# Editing an antibody Fv against an Actinomycetes carrier domain-containing protein

The target was a carrier domain-containing protein from Actinomycetes: MTELTLTELTDILRECAGEDEALTDYEGDVGEAELESLGYDSLALMEAASRVKREYGVELSDGGLAEIRTLHQFVTAVNEHLASAAAGRAG

The starting Fv, numbered sequentially along each chain, was: VH: EVQLEESGPELVRPGTSVKISCKASGYSLTYLYLGWVKQRPGHGFEWIGDISLYDGYTTNNEKFRGKAILTADTSSSTAYMQLSSLTSEDSAVYFCARKSFIIAGLDYWGQGTSVTVSS VL: DIVLTQAAFSNPVTLGASASISCRSSKSLLNIFGVNLLYWYLQKPGQSPQLLIYQASNRASGAPDRFSGSGSGTDFTLRISRVEAEDVGVYYCAQSDQGLLTFGGGTKLEIK

Every structure and outcome below reflects a computed view of the interface, not a laboratory measurement.

## Heavy-chain CDR3 and the surrounding loops

Step 1 combined heavy-chain F101R with light-chain Q98E. Phe101 lay against the target's Glu67, Gln73, Thr76 and Ala77, while Gln98 made a backbone hydrogen bond to target Arg69. I'd call F101R/Q98E a loser for predicted binding. The variant could not be placed reliably on the target, so its contacts were unknown. Losing the aromatic ring may have hurt, but either new charge could have contributed.

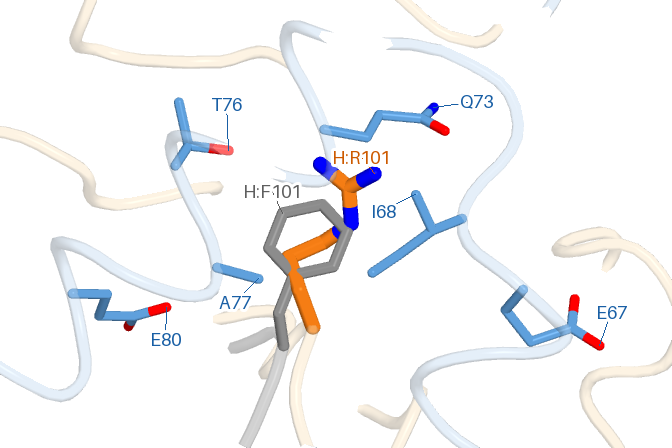
Heavy-chain F101R, with the old side chain gray, the new one orange, and target residues including Glu67, Gln73 and Thr76 blue. Throughout, dashed lines are the polar contacts of just the one model drawn; the text goes by what most predictions agree on, which may be fewer bonds.

Step 2 made the light-chain edit L37K, where leucine only grazed target Gly63 and Glu67. Predicted affinity stayed about the same. Lys37 formed a salt bridge with Glu67, while heavy-chain Tyr33 lost its hold on target His72. The changes may have offset each other, or the bridge may only have repaid the cost of stripping water from its charges.

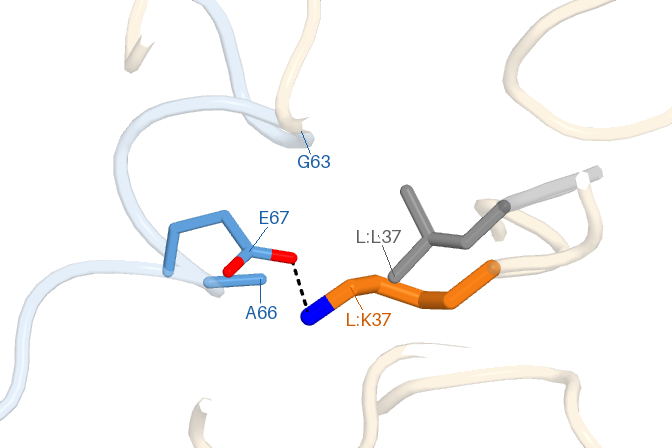
Light-chain L37K beside target Gly63, Ala66 and Glu67.

Step 3 tried heavy-chain T59N/S100H. Thr59 brushed target Gln73, and Ser100 hydrogen-bonded to target Glu80. The pair was a predicted loss for binding. No dependable arrangement of the complex emerged. Histidine may have been too bulky for the serine's place, although the edits were not tested separately.

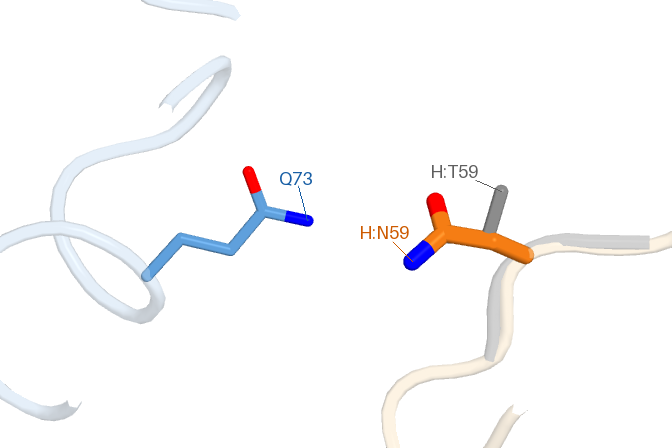
Heavy-chain T59N, laid onto the earlier design's pose, near target Gln73.

Step 4 introduced heavy-chain S28D at a serine that scarcely reached target Ala83. The variant was expected to bind about as well as the running best. Asp28 only skimmed target Ala83 and Ser84, which suggested a position too peripheral for the added charge to matter.

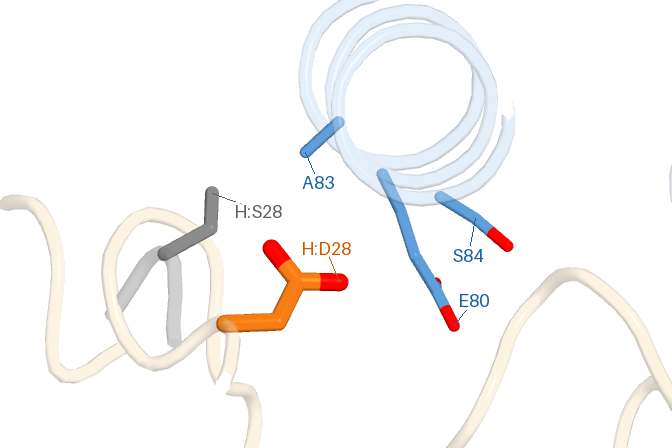
Heavy-chain S28D with target Glu80, Ala83 and Ser84.

Step 5 paired heavy-chain F101Y with light-chain Q98N, changing the ring that lay on target Gln73, Thr76 and Ala77 and the residue bonded to target Arg69. I'd call F101Y/Q98N neutral for predicted binding. Tyr101 kept the phenylalanine's contacts and added target Ile68, and Asn98 kept the backbone bond. Both conservative edits apparently preserved what mattered.

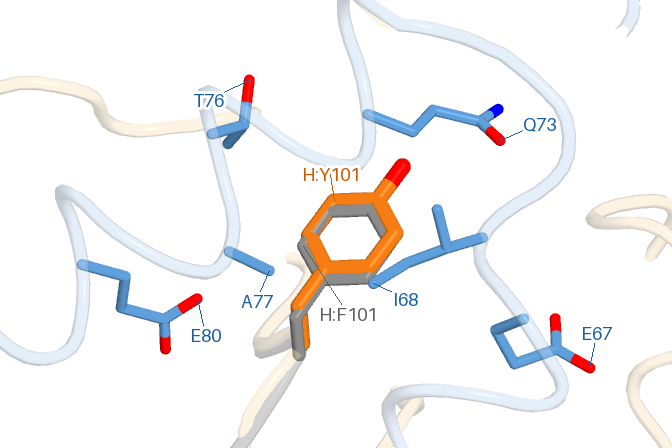
Heavy-chain F101Y among target Glu67, Ile68, Gln73, Thr76 and Ala77.

Step 6 tested light-chain S96N/Q98R. Ser96 had marginal contact with target Glu67, and Gln98 had its backbone bond to target Arg69. Predicted affinity was essentially unchanged. Asn96 hydrogen-bonded to Glu67, and Arg98 kept the backbone bond while adding a salt bridge to target Glu36. As in step 2, however, heavy-chain Tyr33 let go of target His72, possibly cancelling the gains. The starting design remained the running best.

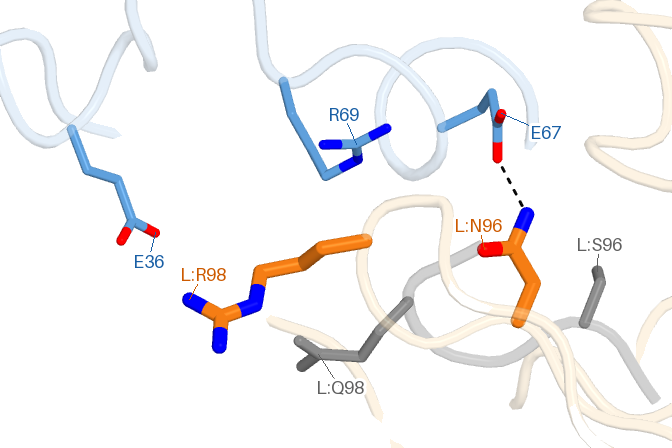
Light-chain S96N/Q98R with target Glu36, Glu67 and Arg69.

## Heavy-chain CDR2 and CDR3

Step 7 joined heavy-chain D55Y to light-chain Q98N. Asp55 hydrogen-bonded to target His72 but sat close to the like charge of target Glu32, and Gln98 bonded to target Arg69. D55Y/Q98N was a large predicted gain for binding and became the running best.

The Fv shifted, and Tyr55 settled against target Leu6 and His72 while Asn98 retained the backbone bond. Heavy-chain Tyr57 and Tyr33 gained hydrogen bonds to target Asp29 and Gln73, respectively. Exchanging charge repulsion for aromatic packing was a plausible explanation, though neither edit was tried alone.

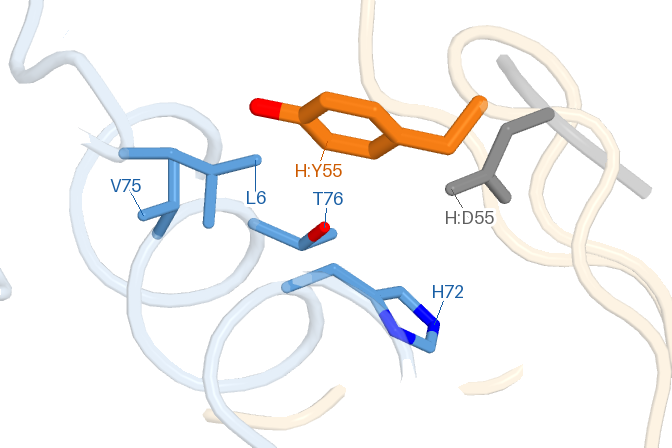
Heavy-chain D55Y beside target Leu6, His72, Val75 and Thr76.

Step 8 made heavy-chain I102S in this new background, where isoleucine rested on target Ala77, Glu80 and His81. The variant was expected to bind far less tightly than the running best. Its position on the target could not be modelled with confidence. Small, polar serine probably could not replace the nonpolar surface that isoleucine laid against the helix.

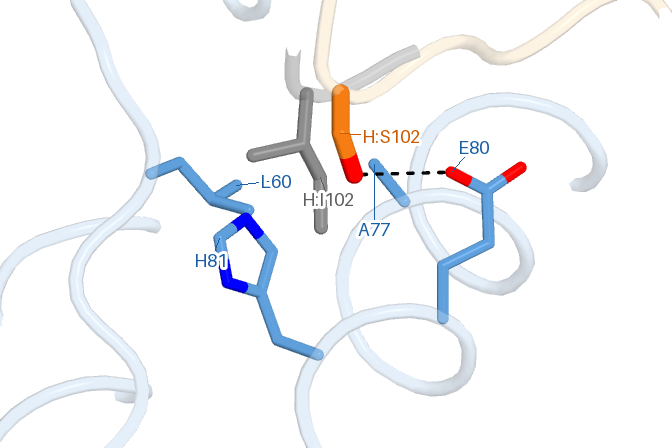
Heavy-chain I102S with target Leu60, Ala77, Glu80 and His81.

Step 9 tried heavy-chain F101L, replacing the ring that spanned target Glu67, Gln73, Thr76 and Ala77. On the prediction, I'd call F101L a loser for binding. Leucine kept the other contacts but no longer reached Glu67, and light-chain Tyr39 lost its hydrogen bond to that same residue. Hydrophobicity alone seemed insufficient without the reach of a broad ring.

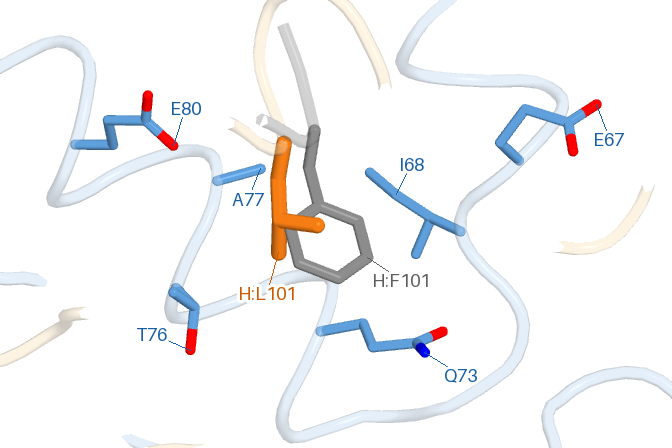
Heavy-chain F101L among target Glu67, Gln73, Thr76 and Ala77.

Step 10 combined heavy-chain Y55R with light-chain L37N. Tyr55 leaned on target Leu6 and His72, while Leu37 lightly brushed target Ala66, Glu67 and Arg69. Predicted affinity for Y55R/L37N fell sharply. Arg55 formed a salt bridge with target Asp29 but left Leu6, and Asn37 bonded to the backbone of target Gly63. Heavy-chain Tyr57 also lost its packing against target Asp29 and Gly31. The new polar contacts apparently did not repay the lost packing, though the blame could not be divided between the edits.

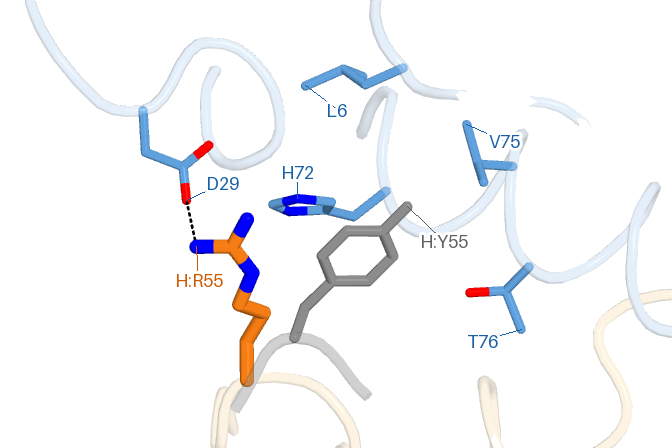
Heavy-chain Y55R near target Leu6, Asp29 and His72.

Step 11 paired heavy-chain Y55D with light-chain D97H, removing the ring from target Leu6 and His72 and changing an aspartate that hardly met target Arg69. Y55D/D97H was a large predicted loss for binding. The Fv shifted, Asp55 lay near target Asp29 and Glu32, and heavy-chain Tyr57 lost its hold on Asp29. His97 only grazed target Glu67. Repulsion at this acidic patch would fit step 7, although a contribution from D97H could not be excluded.

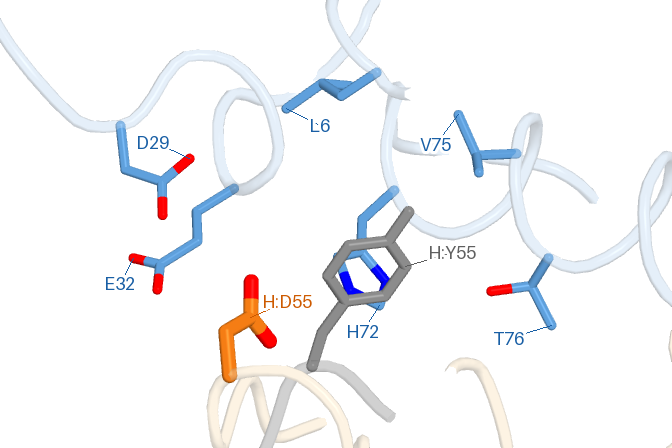
Heavy-chain Y55D with target Leu6, Asp29, Glu32 and His72.

Step 12 introduced heavy-chain Y57L. The tyrosine hydrogen-bonded to target Asp29 and lay across it and target Gly31, Glu32 and His72. The variant was expected to bind much less tightly than the running best. Leu57 reached only Glu32 and His72. Covering the whole patch probably required tyrosine's flat ring and hydroxyl, both of which leucine lacks.

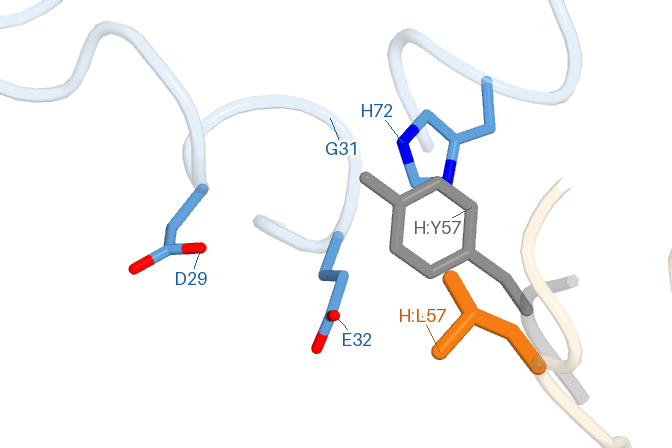
Heavy-chain Y57L beside target Asp29, Gly31, Glu32 and His72.

## Heavy-chain CDR1 and the helix it faces

Step 13 made heavy-chain L32F at a leucine with no consistent target contact. I'd call L32F a winner for predicted binding, and it was carried forward in the running best. Phe32 packed against target Glu80, and neighbouring heavy-chain Tyr33 settled onto target His72, Gln73 and Thr76. This fuller packing seemed to outweigh the losses, which included Tyr33's hydrogen bond to Gln73 and a salt bridge from heavy-chain Arg98 to Glu80.

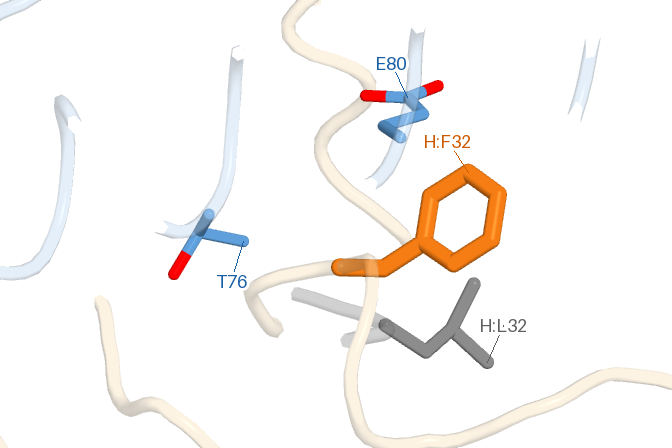
Heavy-chain L32F with target Thr76 and Glu80.

Step 14 tested heavy-chain Y33E. Tyr33 hydrogen-bonded to target His72 and covered it along with Gln73 and Thr76. Predicted affinity went down. Glu33 made only a hydrogen bond to Gln73, and heavy-chain Tyr57 lost contact with target Asp29 and Gly31. A flexible, charged side chain was probably a poor substitute for a ring lying on the helix.

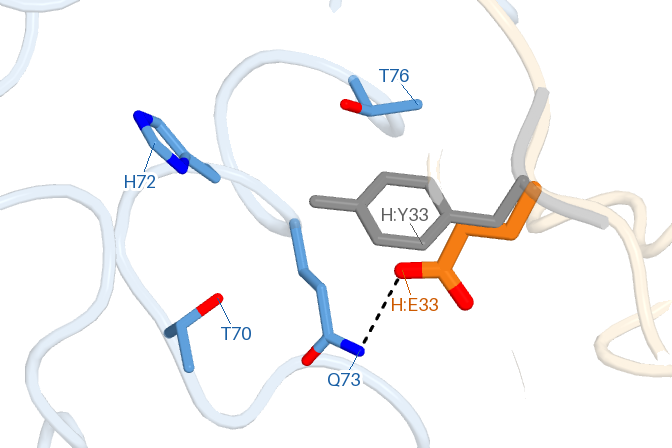
Heavy-chain Y33E near target Thr70, His72, Gln73 and Thr76.

Step 15 tried heavy-chain F101Y alone, with phenylalanine still resting on target Glu67, Gln73, Thr76 and Ala77. The edit was computed to be binding-neutral and was not kept. As in step 5, tyrosine preserved those contacts and added target Ile68. The ring appeared to do the work, with the hydroxyl merely tolerated.

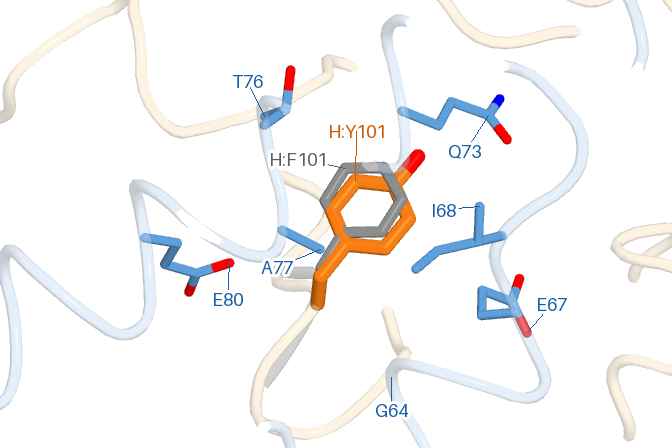
Heavy-chain F101Y with target Glu67, Ile68, Gln73, Thr76 and Ala77.

Step 16 made heavy-chain S28D/Y33E. Ser28 now had no persistent target contact, whereas Tyr33 lay on target His72, Gln73 and Thr76. The variant was expected to bind less tightly than the running best. Asp28 found no steady partner, and Glu33 again offered only a bond to Gln73. Because Y33E alone had been unfavorable and S28D alone had earlier been neutral, the missing tyrosine was the likely cause.

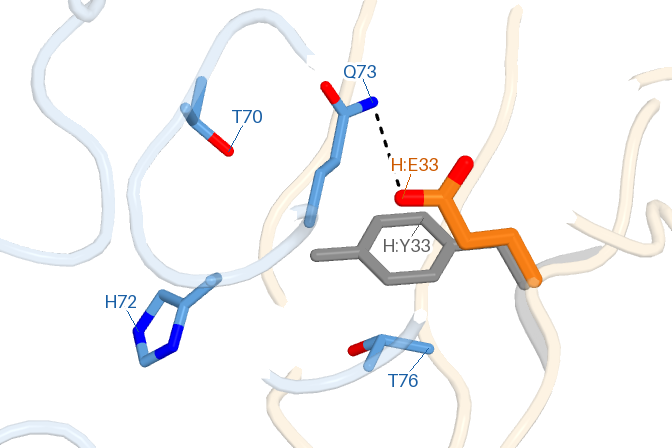
Heavy-chain Y33E beside target His72, Gln73 and Thr76.

## The whole interface

The best design overall carried heavy-chain L32F/D55Y and light-chain Q98N. It was predicted to bind far better than the starting Fv, with moderate confidence in the modelled interface.

Its sequence was: VH: EVQLEESGPELVRPGTSVKISCKASGYSLTYFYLGWVKQRPGHGFEWIGDISLYYGYTTNNEKFRGKAILTADTSSSTAYMQLSSLTSEDSAVYFCARKSFIIAGLDYWGQGTSVTVSS VL: DIVLTQAAFSNPVTLGASASISCRSSKSLLNIFGVNLLYWYLQKPGQSPQLLIYQASNRASGAPDRFSGSGSGTDFTLRISRVEAEDVGVYYCAQSDNGLLTFGGGTKLEIK

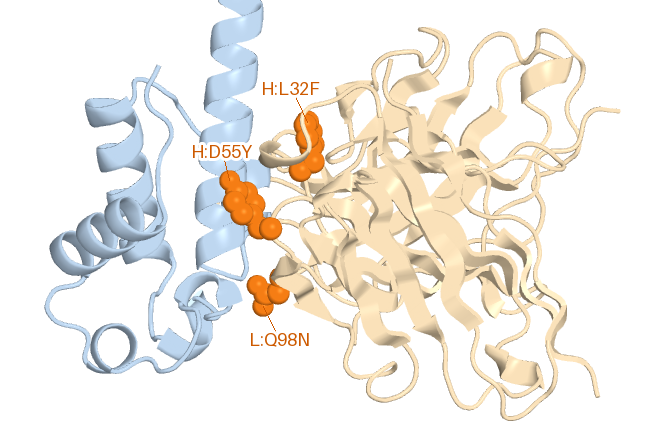
The final complex, with the target pale blue, the binder pale orange, and side chains that differ from the start as orange spheres.

The predictions favored broad, largely aromatic packing along the target helix from His72 to His81. On the heavy chain, that meant phenylalanine at 32, tyrosine at 33, either ring at 101, and isoleucine's nonpolar bulk at 102. Beside target Asp29 and Glu32, they favored heavy-chain Tyr57 and designs with an uncharged tyrosine at heavy-chain 55, although that position was only ever edited alongside another.

Other modelled contacts surrounded this core without being tested individually. Heavy-chain Tyr31, Lys99 and Ser100 made polar contacts with target Glu3, Glu67 and Glu80, respectively, and light-chain Phe33 lay on target Met46 and Leu65. Heavy-chain 28 tolerated aspartate, and light-chain 98 kept its backbone bond to target Arg69 as glutamine, asparagine or arginine.

The predictions disfavored trading the core rings for leucine or charged residues, shrinking heavy-chain Ile102 to serine, and designs that placed an acid beside target Asp29 and Glu32. No variant with a new salt bridge from an edited residue improved predicted binding, so preserving close packing looked more useful against this target than adding charge pairs.